User: The target is peptidase inhibitor family I36 from Nocardiopsis.

Target sequence: MSEVMRAAALTLGSAVLATALTSPPAHAQEPAAVEAAACSFYANSPYKSASKTVAARAGSSGCPNNWSFDVYLESSRWWGWARDSHVRWVGSSSRTLSAGCAGTHDHRLRIIGNNGAWTSGKTSSTVTLTC

Starting antibody Fv, numbered sequentially along each chain: VH: QVQLVQSGAEVKKPGSSVKVSCKTSGGTFTDFYINWVRQAPGQGPEWMGRVNPNSGNTNYAQKFQGRITITADKSTSTAYMELSSLTSEDTAIYYCARAVDDPKIPYLGYWGQGTLVTVSS VL: QSVLTQPPSASGTPGQRVTISCSGSSSNIGDYDVNWYQHLPGTAPKLLMSSENRPASGVPARFSGSKSGTSASLAISGLRSEDEADYYCASEDDSLGSGVFGGGTKLTVL

The two are predicted to dock like this:
Amino acid sequence: MSEVMRAAALTLGSAVLATALTSPPAHAQEPAAVEAAACSFYANSPYKSASKTVAARAGSSGCPNNWSFDVYLESSRWWGWARDSHVRWVGSSSRTLSAGCAGTHDHRLRIIGNNGAWTSGKTSSTVTLTC
Amino acid sequence: QVQLVQSGAEVKKPGSSVKVSCKTSGGTFTDFYINWVRQAPGQGPEWMGRVNPNSGNTNYAQKFQGRITITADKSTSTAYMELSSLTSEDTAIYYCARAVDDPKIPYLGYWGQGTLVTVSS
Amino acid sequence: QSVLTQPPSASGTPGQRVTISCSGSSSNIGDYDVNWYQHLPGTAPKLLMSSENRPASGVPARFSGSKSGTSASLAISGLRSEDEADYYCASEDDSLGSGVFGGGTKLTVL
Repeated sequence: MSEVMRAAALTLGSAVLATALTSPPAHAQEPAAVEAAACSFYANSPYKSASKTVAARAGSSGCPNNWSFDVYLESSRWWGWARDSHVRWVGSSSRTLSAGCAGTHDHRLRIIGNNGAWTSGKTSSTVTLTC
Repeated sequence: QVQLVQSGAEVKKPGSSVKVSCKTSGGTFTDFYINWVRQAPGQGPEWMGRVNPNSGNTNYAQKFQGRITITADKSTSTAYMELSSLTSEDTAIYYCARAVDDPKIPYLGYWGQGTLVTVSS
Repeated sequence: QSVLTQPPSASGTPGQRVTISCSGSSSNIGDYDVNWYQHLPGTAPKLLMSSENRPASGVPARFSGSKSGTSASLAISGLRSEDEADYYCASEDDSLGSGVFGGGTKLTVL
């Protein structure tokens, strides 16, 4: 099992729903006005689920089907953040991601939502885990 | 599209310091670590350290701890590597490098052109 | 002296298949992916293969890689004169807490 970890150290903005609000030339009718009260998502901090396995849970709720979510379980490697596991879904769902691990590295879970006009993301707390 | 352009070659005396710059373009500077790797004549490449341009946090290879400082300037999208207490063993080509933005190939795929640093006694 | 050991040289004639080995340990190749870089003197290293057998963009299919235990191998089939270069394996090492590169293999096309 050689592919324990991958990076893409992306710091995608969590501009709002409001990203979605934002910039817009856009009038107050931005999607963010229907906002978080209706659509929310989260990324929980990773943990060891076994001696050589890291896991983390993410989800979305109240999200219409024009939202898509990409979730990455990542580890900090010498060259950058590895994307050790990835799932994608539309609308509302929740998933536990897992990946094999080795050595001592920082780990995080990132969720990136896209509703066609805006991208918004959240990153869990970073945790140091020894496998 | 992503480019890393480094400062020019330098000739240094033992005991002095060198500071190499790495200006990036064609991407989001703050989203990716900037790594520094050197290669001395007749040897393989050697990772020196990295900086997170967003936070300024660094990690250094143990061999260089205490002699190396890596920084990033968001306003100019430029990273810097400074190595002090130079000896002739520090004569090498110094590279900055960054991961590609591809989840399937997340390793160092963008490299600067290299900066030759010659330390002569 | 690198913790990843490569033969210092390799050679072949056009059209042949050549392999370049990379020997490590459980603290590096045993637990971590192996990447390969191609290096032409006077230029920056070029990422050739990641995760043993995933070619980088633009890399011909005649390049392939593999890993077994604590060793990795890069194979070049249909050897061409333009393949003459230095080749480096790379991985992570737990003992050093860093990325590591092999000492390199100079490939000569005869």

All structures and changes in binding are predictions, not measurements.

Light-chain E92 salt-bridges target R77, hydrogen-bonds to H105 and lies against W78 and H105. Would E92G disrupt binding?

Model: Yes, predicted binding is severely disrupted, and no reliable pose emerges. Glycine probably fails because it supplies neither the charge nor the side-chain contacts. The starting antibody remains the working design.

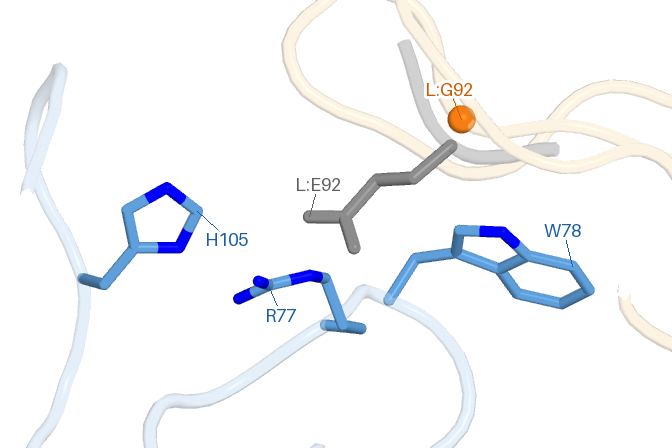
Light-chain E92G, old side chain gray and new orange, with target R77, W78 and H105 in blue. Each close-up shows one of several predicted models, with close polar atoms joined by dashes; the text goes by what most predictions agree on, which may be fewer bonds.

User: Light-chain S51 has no stable contact, and G99 grazes target W78. Does S51H+G99K outperform the working design?

Model: No, it is predicted to underperform badly and is dropped. No convincing pose forms. Lysine may crowd target W78, but either mutation could be responsible.

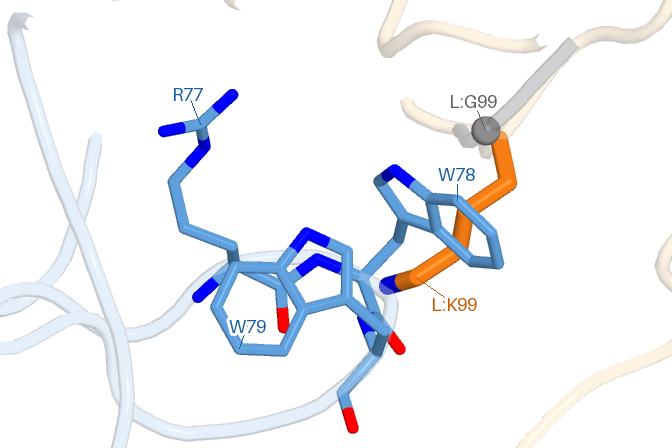
Light-chain G99K overlaid on the earlier pose, with target R77, W78 and W79.

User: Heavy-chain D31 has no lasting target contact. Is D31Y likely to hurt the interaction?

Model: Yes, it is predicted to hurt, so aspartate stays. The pose becomes uncertain, which the starting contacts do not explain.

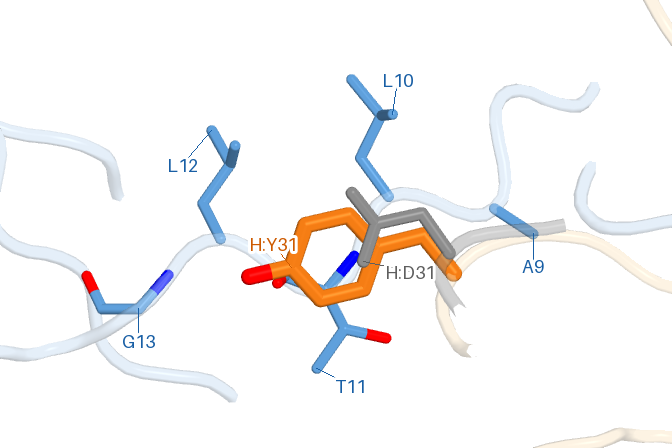
Heavy-chain D31Y overlaid on the earlier pose, with target A9 through G13.

User: Heavy-chain Y107 rests against target W79. Would Y107G hurt the antibody's grip?

Model: No, predicted grip improves greatly, and this becomes the working design. Glycine only brushes target W79, and the pose shifts. Heavy-chain Y33 gains a hydrogen bond to target S76, and light-chain E92 gains one to the target W78 backbone, while heavy-chain N35 loses its packing against W79. Removing the ring may let the antibody seat better.

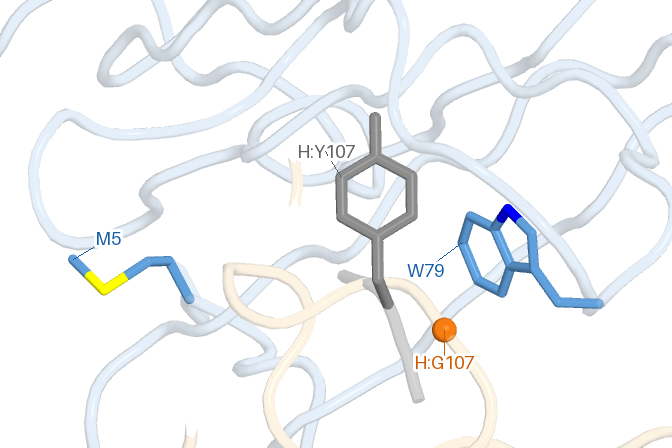
Heavy-chain Y107G with target M5 and W79.

User: Heavy-chain G107 skims target W79, and L108 presses against target W78 and W79. Would G107M+L108F lose grip?

Model: Yes, modelled grip loosens sharply, so both are discarded. The new residues make similar contacts, but heavy-chain A99 loses its packing against target W79, and light-chain E92 its bond to the W78 backbone. Added bulk at either position may unseat the tryptophans.

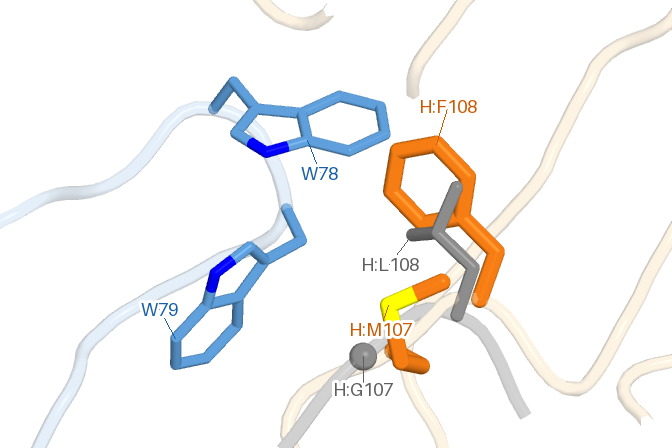
Heavy-chain G107M+L108F with target W78 and W79.

User: Neither heavy-chain P53 nor N54 consistently touches the target. Would P53L+N54D disrupt binding?

Model: No, predicted binding looks undisturbed, and the working design stands. Neither new residue engages the target. Heavy-chain D31 gains salt bridges to target R108 and R110, without evident net benefit.

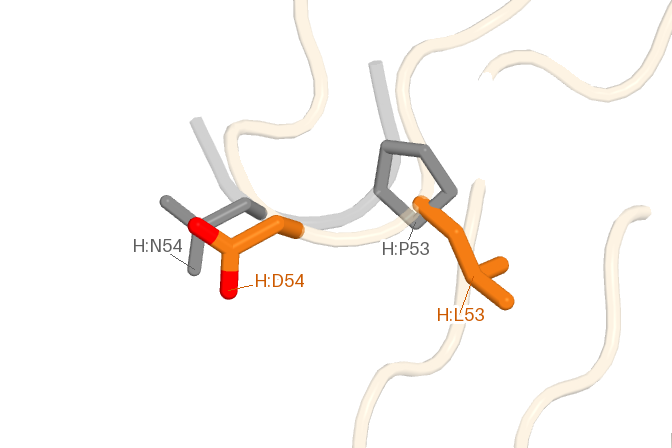
Heavy-chain P53L+N54D, with no target residue near enough to draw.

User: Heavy-chain R50 hydrogen-bonds to target S76 and the R77 and W78 backbone, while heavy-chain A99 sits against W79. Does R50Y+A99V outperform the working design?

Model: No, its computed binding is far worse, and it is set aside. There is no dependable pose. Tyrosine probably cannot replace arginine's hydrogen bonds, though valine's bulk may also matter.

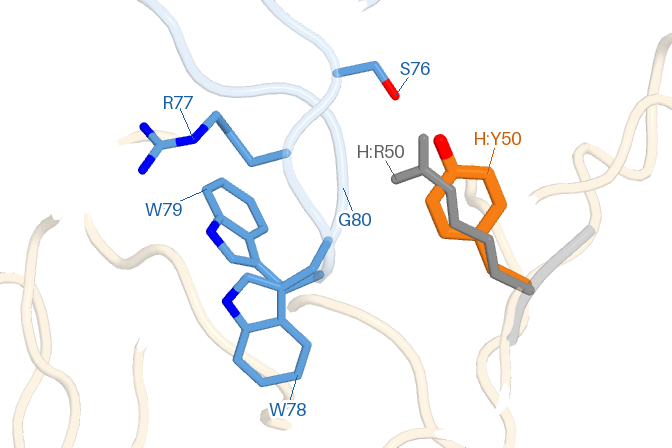
Heavy-chain R50Y overlaid on the earlier pose, with target S76 through G80.

User: Is heavy-chain A99I alone, at that contact with target W79, likely to hurt the interaction?

Model: Yes, weaker binding is expected, so alanine stays. Isoleucine still meets target W79, but light-chain E92 loses its bond to the W78 backbone. A larger, branched side chain may nudge this target loop out of place.

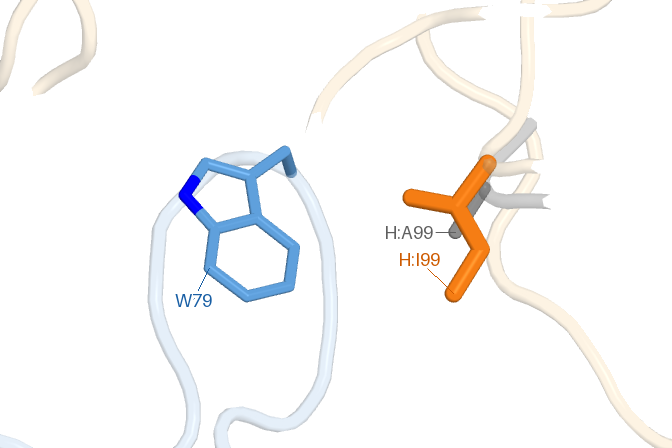
Heavy-chain A99I with target W79.

User: Heavy-chain P106 also leans on target W79. Would P106M hurt the grip?

Model: No, binding is predicted to hold steady, and the working design is unchanged. Methionine reaches target A82 as well as W79, but the extra nonpolar contact apparently adds little.

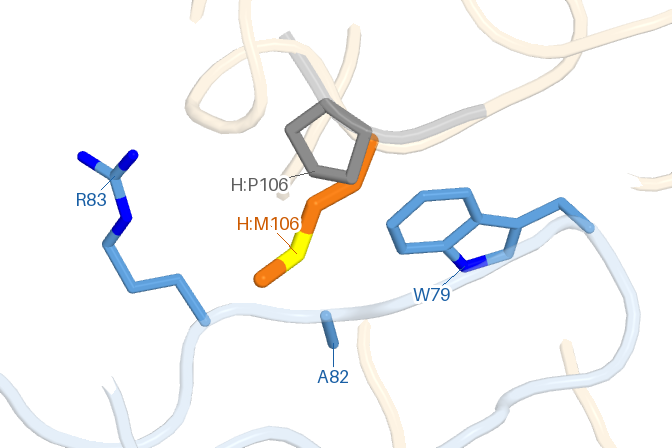
Heavy-chain P106M with target W79, A82 and R83, the old binder overlaid on the new pose.

User: The backbone of light-chain S91 hydrogen-bonds to target W78. Would an S91D candidate lose grip?

Model: No, modelled grip stays about the same, and serine is retained. Aspartate only grazes target W78, suggesting that this bond is dispensable.

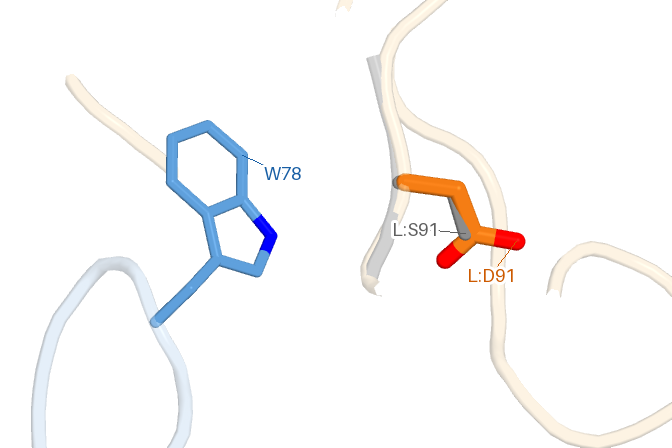
Light-chain S91D with target W78.

User: Heavy-chain N57 and K104 lack stable target contacts. Would N57K+K104E disrupt binding?

Model: No, it enhances predicted binding, and both join the working design. Heavy-chain K57 salt-bridges target D106, while heavy-chain E104 lightly touches target R83. Each faces an opposite charge, which plausibly helps, though their contributions cannot be separated.

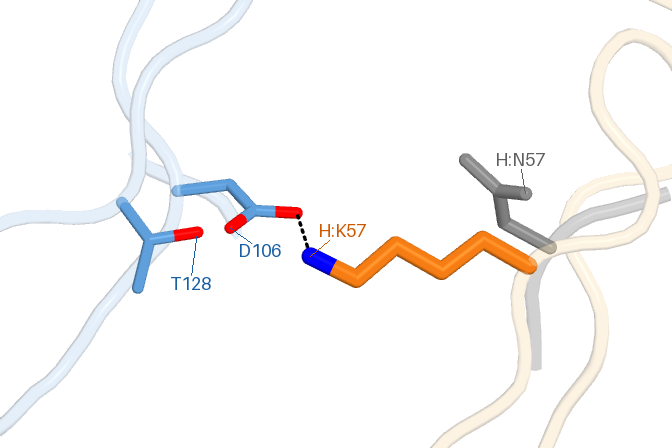
Heavy-chain N57K with target D106 and T128.

User: Heavy-chain L108 contacts target W78 and W79, and light-chain S91 bonds to W78. Does heavy-chain L108P + light-chain S91H outperform the working design?

Model: No, it falls far behind in the predictions and is rejected. Its pose is unresolved. Proline may distort CDR-H3 and remove hydrophobic packing, or histidine may crowd target W78.

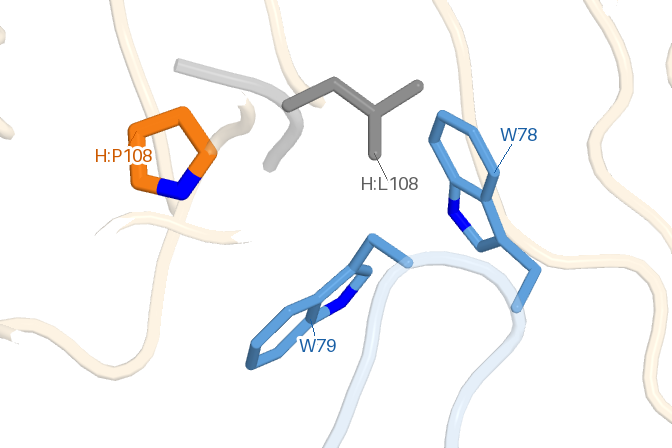
Heavy-chain L108P overlaid on the earlier pose, with target W78 and W79.

User: Heavy-chain P103 lies against target R83, which heavy-chain E104 just reaches. Is P103S+E104P likely to hurt the interaction?

Model: No, the computed interaction is about the same, and neither is adopted. Serine makes no lasting contact, but the new proline takes over against target R83, perhaps compensating.

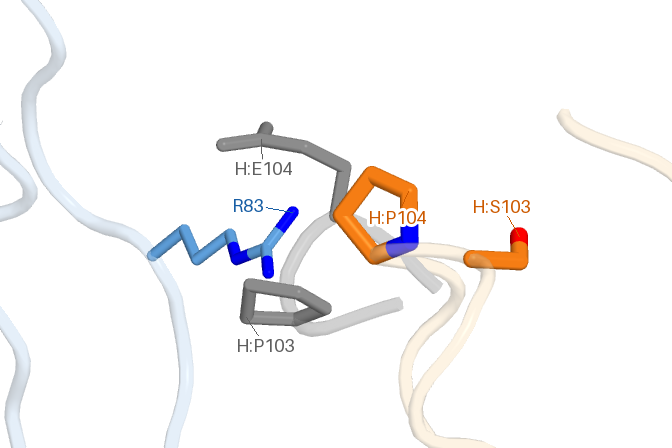
Heavy-chain P103S+E104P with target R83, the old binder overlaid on the new pose.

User: Heavy-chain G107 brushes target W79, and light-chain S98 brushes W78. Would heavy-chain G107W + light-chain S98A hurt the grip?

Model: Yes, predicted binding weakens greatly, so neither is kept. No pose is trustworthy. Tryptophan probably restores the crowding suspected with tyrosine, although the light-chain mutation could contribute.

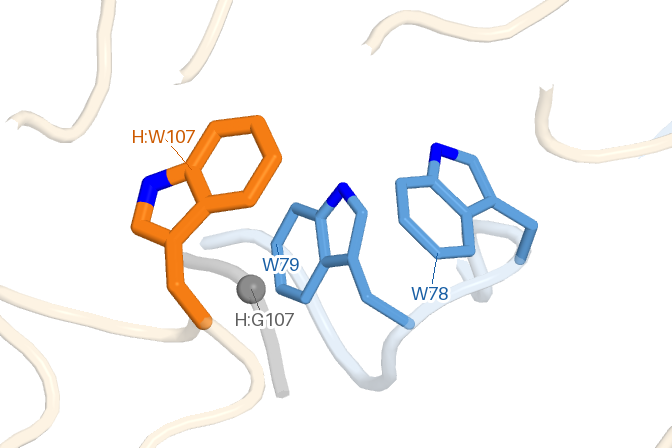
Heavy-chain G107W with target W78 and W79.

User: If heavy-chain G107D replaces that same glycine beside target W79, would the antibody lose grip?

Model: Yes, its modelled grip loosens drastically, and glycine stays. Aspartate scarcely meets target W79, and heavy-chain A99 loses its packing there. Even a modest side chain seems unwelcome, whether through size, charge or lost backbone freedom.

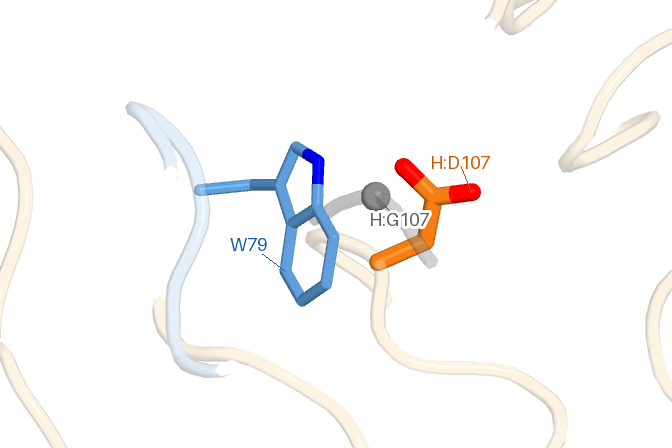
Heavy-chain G107D with target W79.

User: Light-chain E52 makes no persistent target contact. Would E52D disrupt binding?

Model: No, computed binding looks undisturbed, and the working design stands. Aspartate keeps the charge and likewise stays off the target, which probably explains the tolerance.

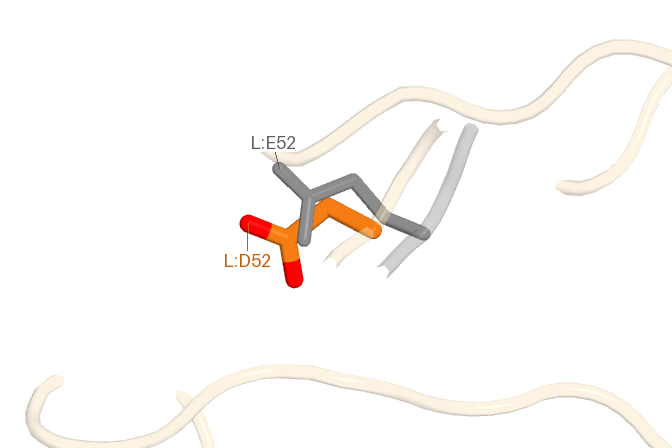
Light-chain E52D, with no target residue near enough to draw.

User: Heavy-chain F29 has no stable contact, and P106 rests on target W79. Does F29S+P106G outperform the working design?

Model: Yes, it is predicted to outperform, and both carry forward. Serine stays off the target, and glycine only skims target W79. Heavy-chain D31 gains a salt bridge to target R108, while heavy-chain Y33 loses its bond to S76. Smaller residues may let CDR-H1 or CDR-H3 settle differently, but neither mutation can be credited alone.

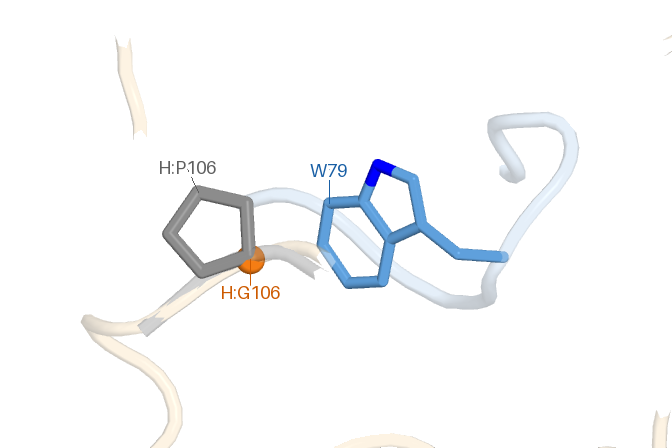
Heavy-chain P106G with target W79.

User: Which design is best overall?

Model: The one carrying heavy-chain F29S+N57K+K104E+P106G+Y107G, with the light chain unchanged. It is predicted to bind far better than the start, with a confidently modelled interface.

Final sequence: VH: QVQLVQSGAEVKKPGSSVKVSCKTSGGTSTDFYINWVRQAPGQGPEWMGRVNPNSGKTNYAQKFQGRITITADKSTSTAYMELSSLTSEDTAIYYCARAVDDPEIGGLGYWGQGTLVTVSS VL: QSVLTQPPSASGTPGQRVTISCSGSSSNIGDYDVNWYQHLPGTAPKLLMSSENRPASGVPARFSGSKSGTSASLAISGLRSEDEADYYCASEDDSLGSGVFGGGTKLTVL

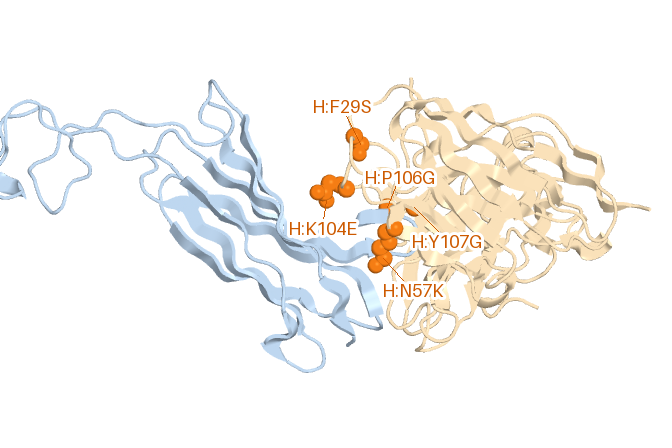
The final complex, target pale blue and antibody pale orange, with side chains that differ from the start as orange spheres.

User: What does this target want from a binder?

Model: The predictions favor a hydrophobic cradle for the target's loop tryptophans. Heavy-chain W47 and L108 and light-chain A90 and F101 surround target W78, while heavy-chain L108 and a small A99 meet target W79. Aromatic residues flank them, with heavy-chain Y33 on target W81 and light-chain Y32 on target R77, A102 and H105.

They also favor polar anchors: arginine at heavy-chain 50 and asparagine at 35 hydrogen-bond to the target backbone, and glutamate at light-chain 92 bonds to target H105 and the W78 backbone. Complementary charges may help too, with heavy-chain K57, E104 and D31 facing target D106, R83 and R108 respectively, though extra salt bridges do not always improve predicted binding.

Above all, they favor room beside target W79, with glycine at heavy-chain 107, whereas 106 is more tolerant. They disfavor a side chain at heavy-chain 107, more bulk at 99 and stripping light-chain E92 to glycine. Replacing heavy-chain R50 or L108 also looks risky, though that evidence comes only from paired mutations.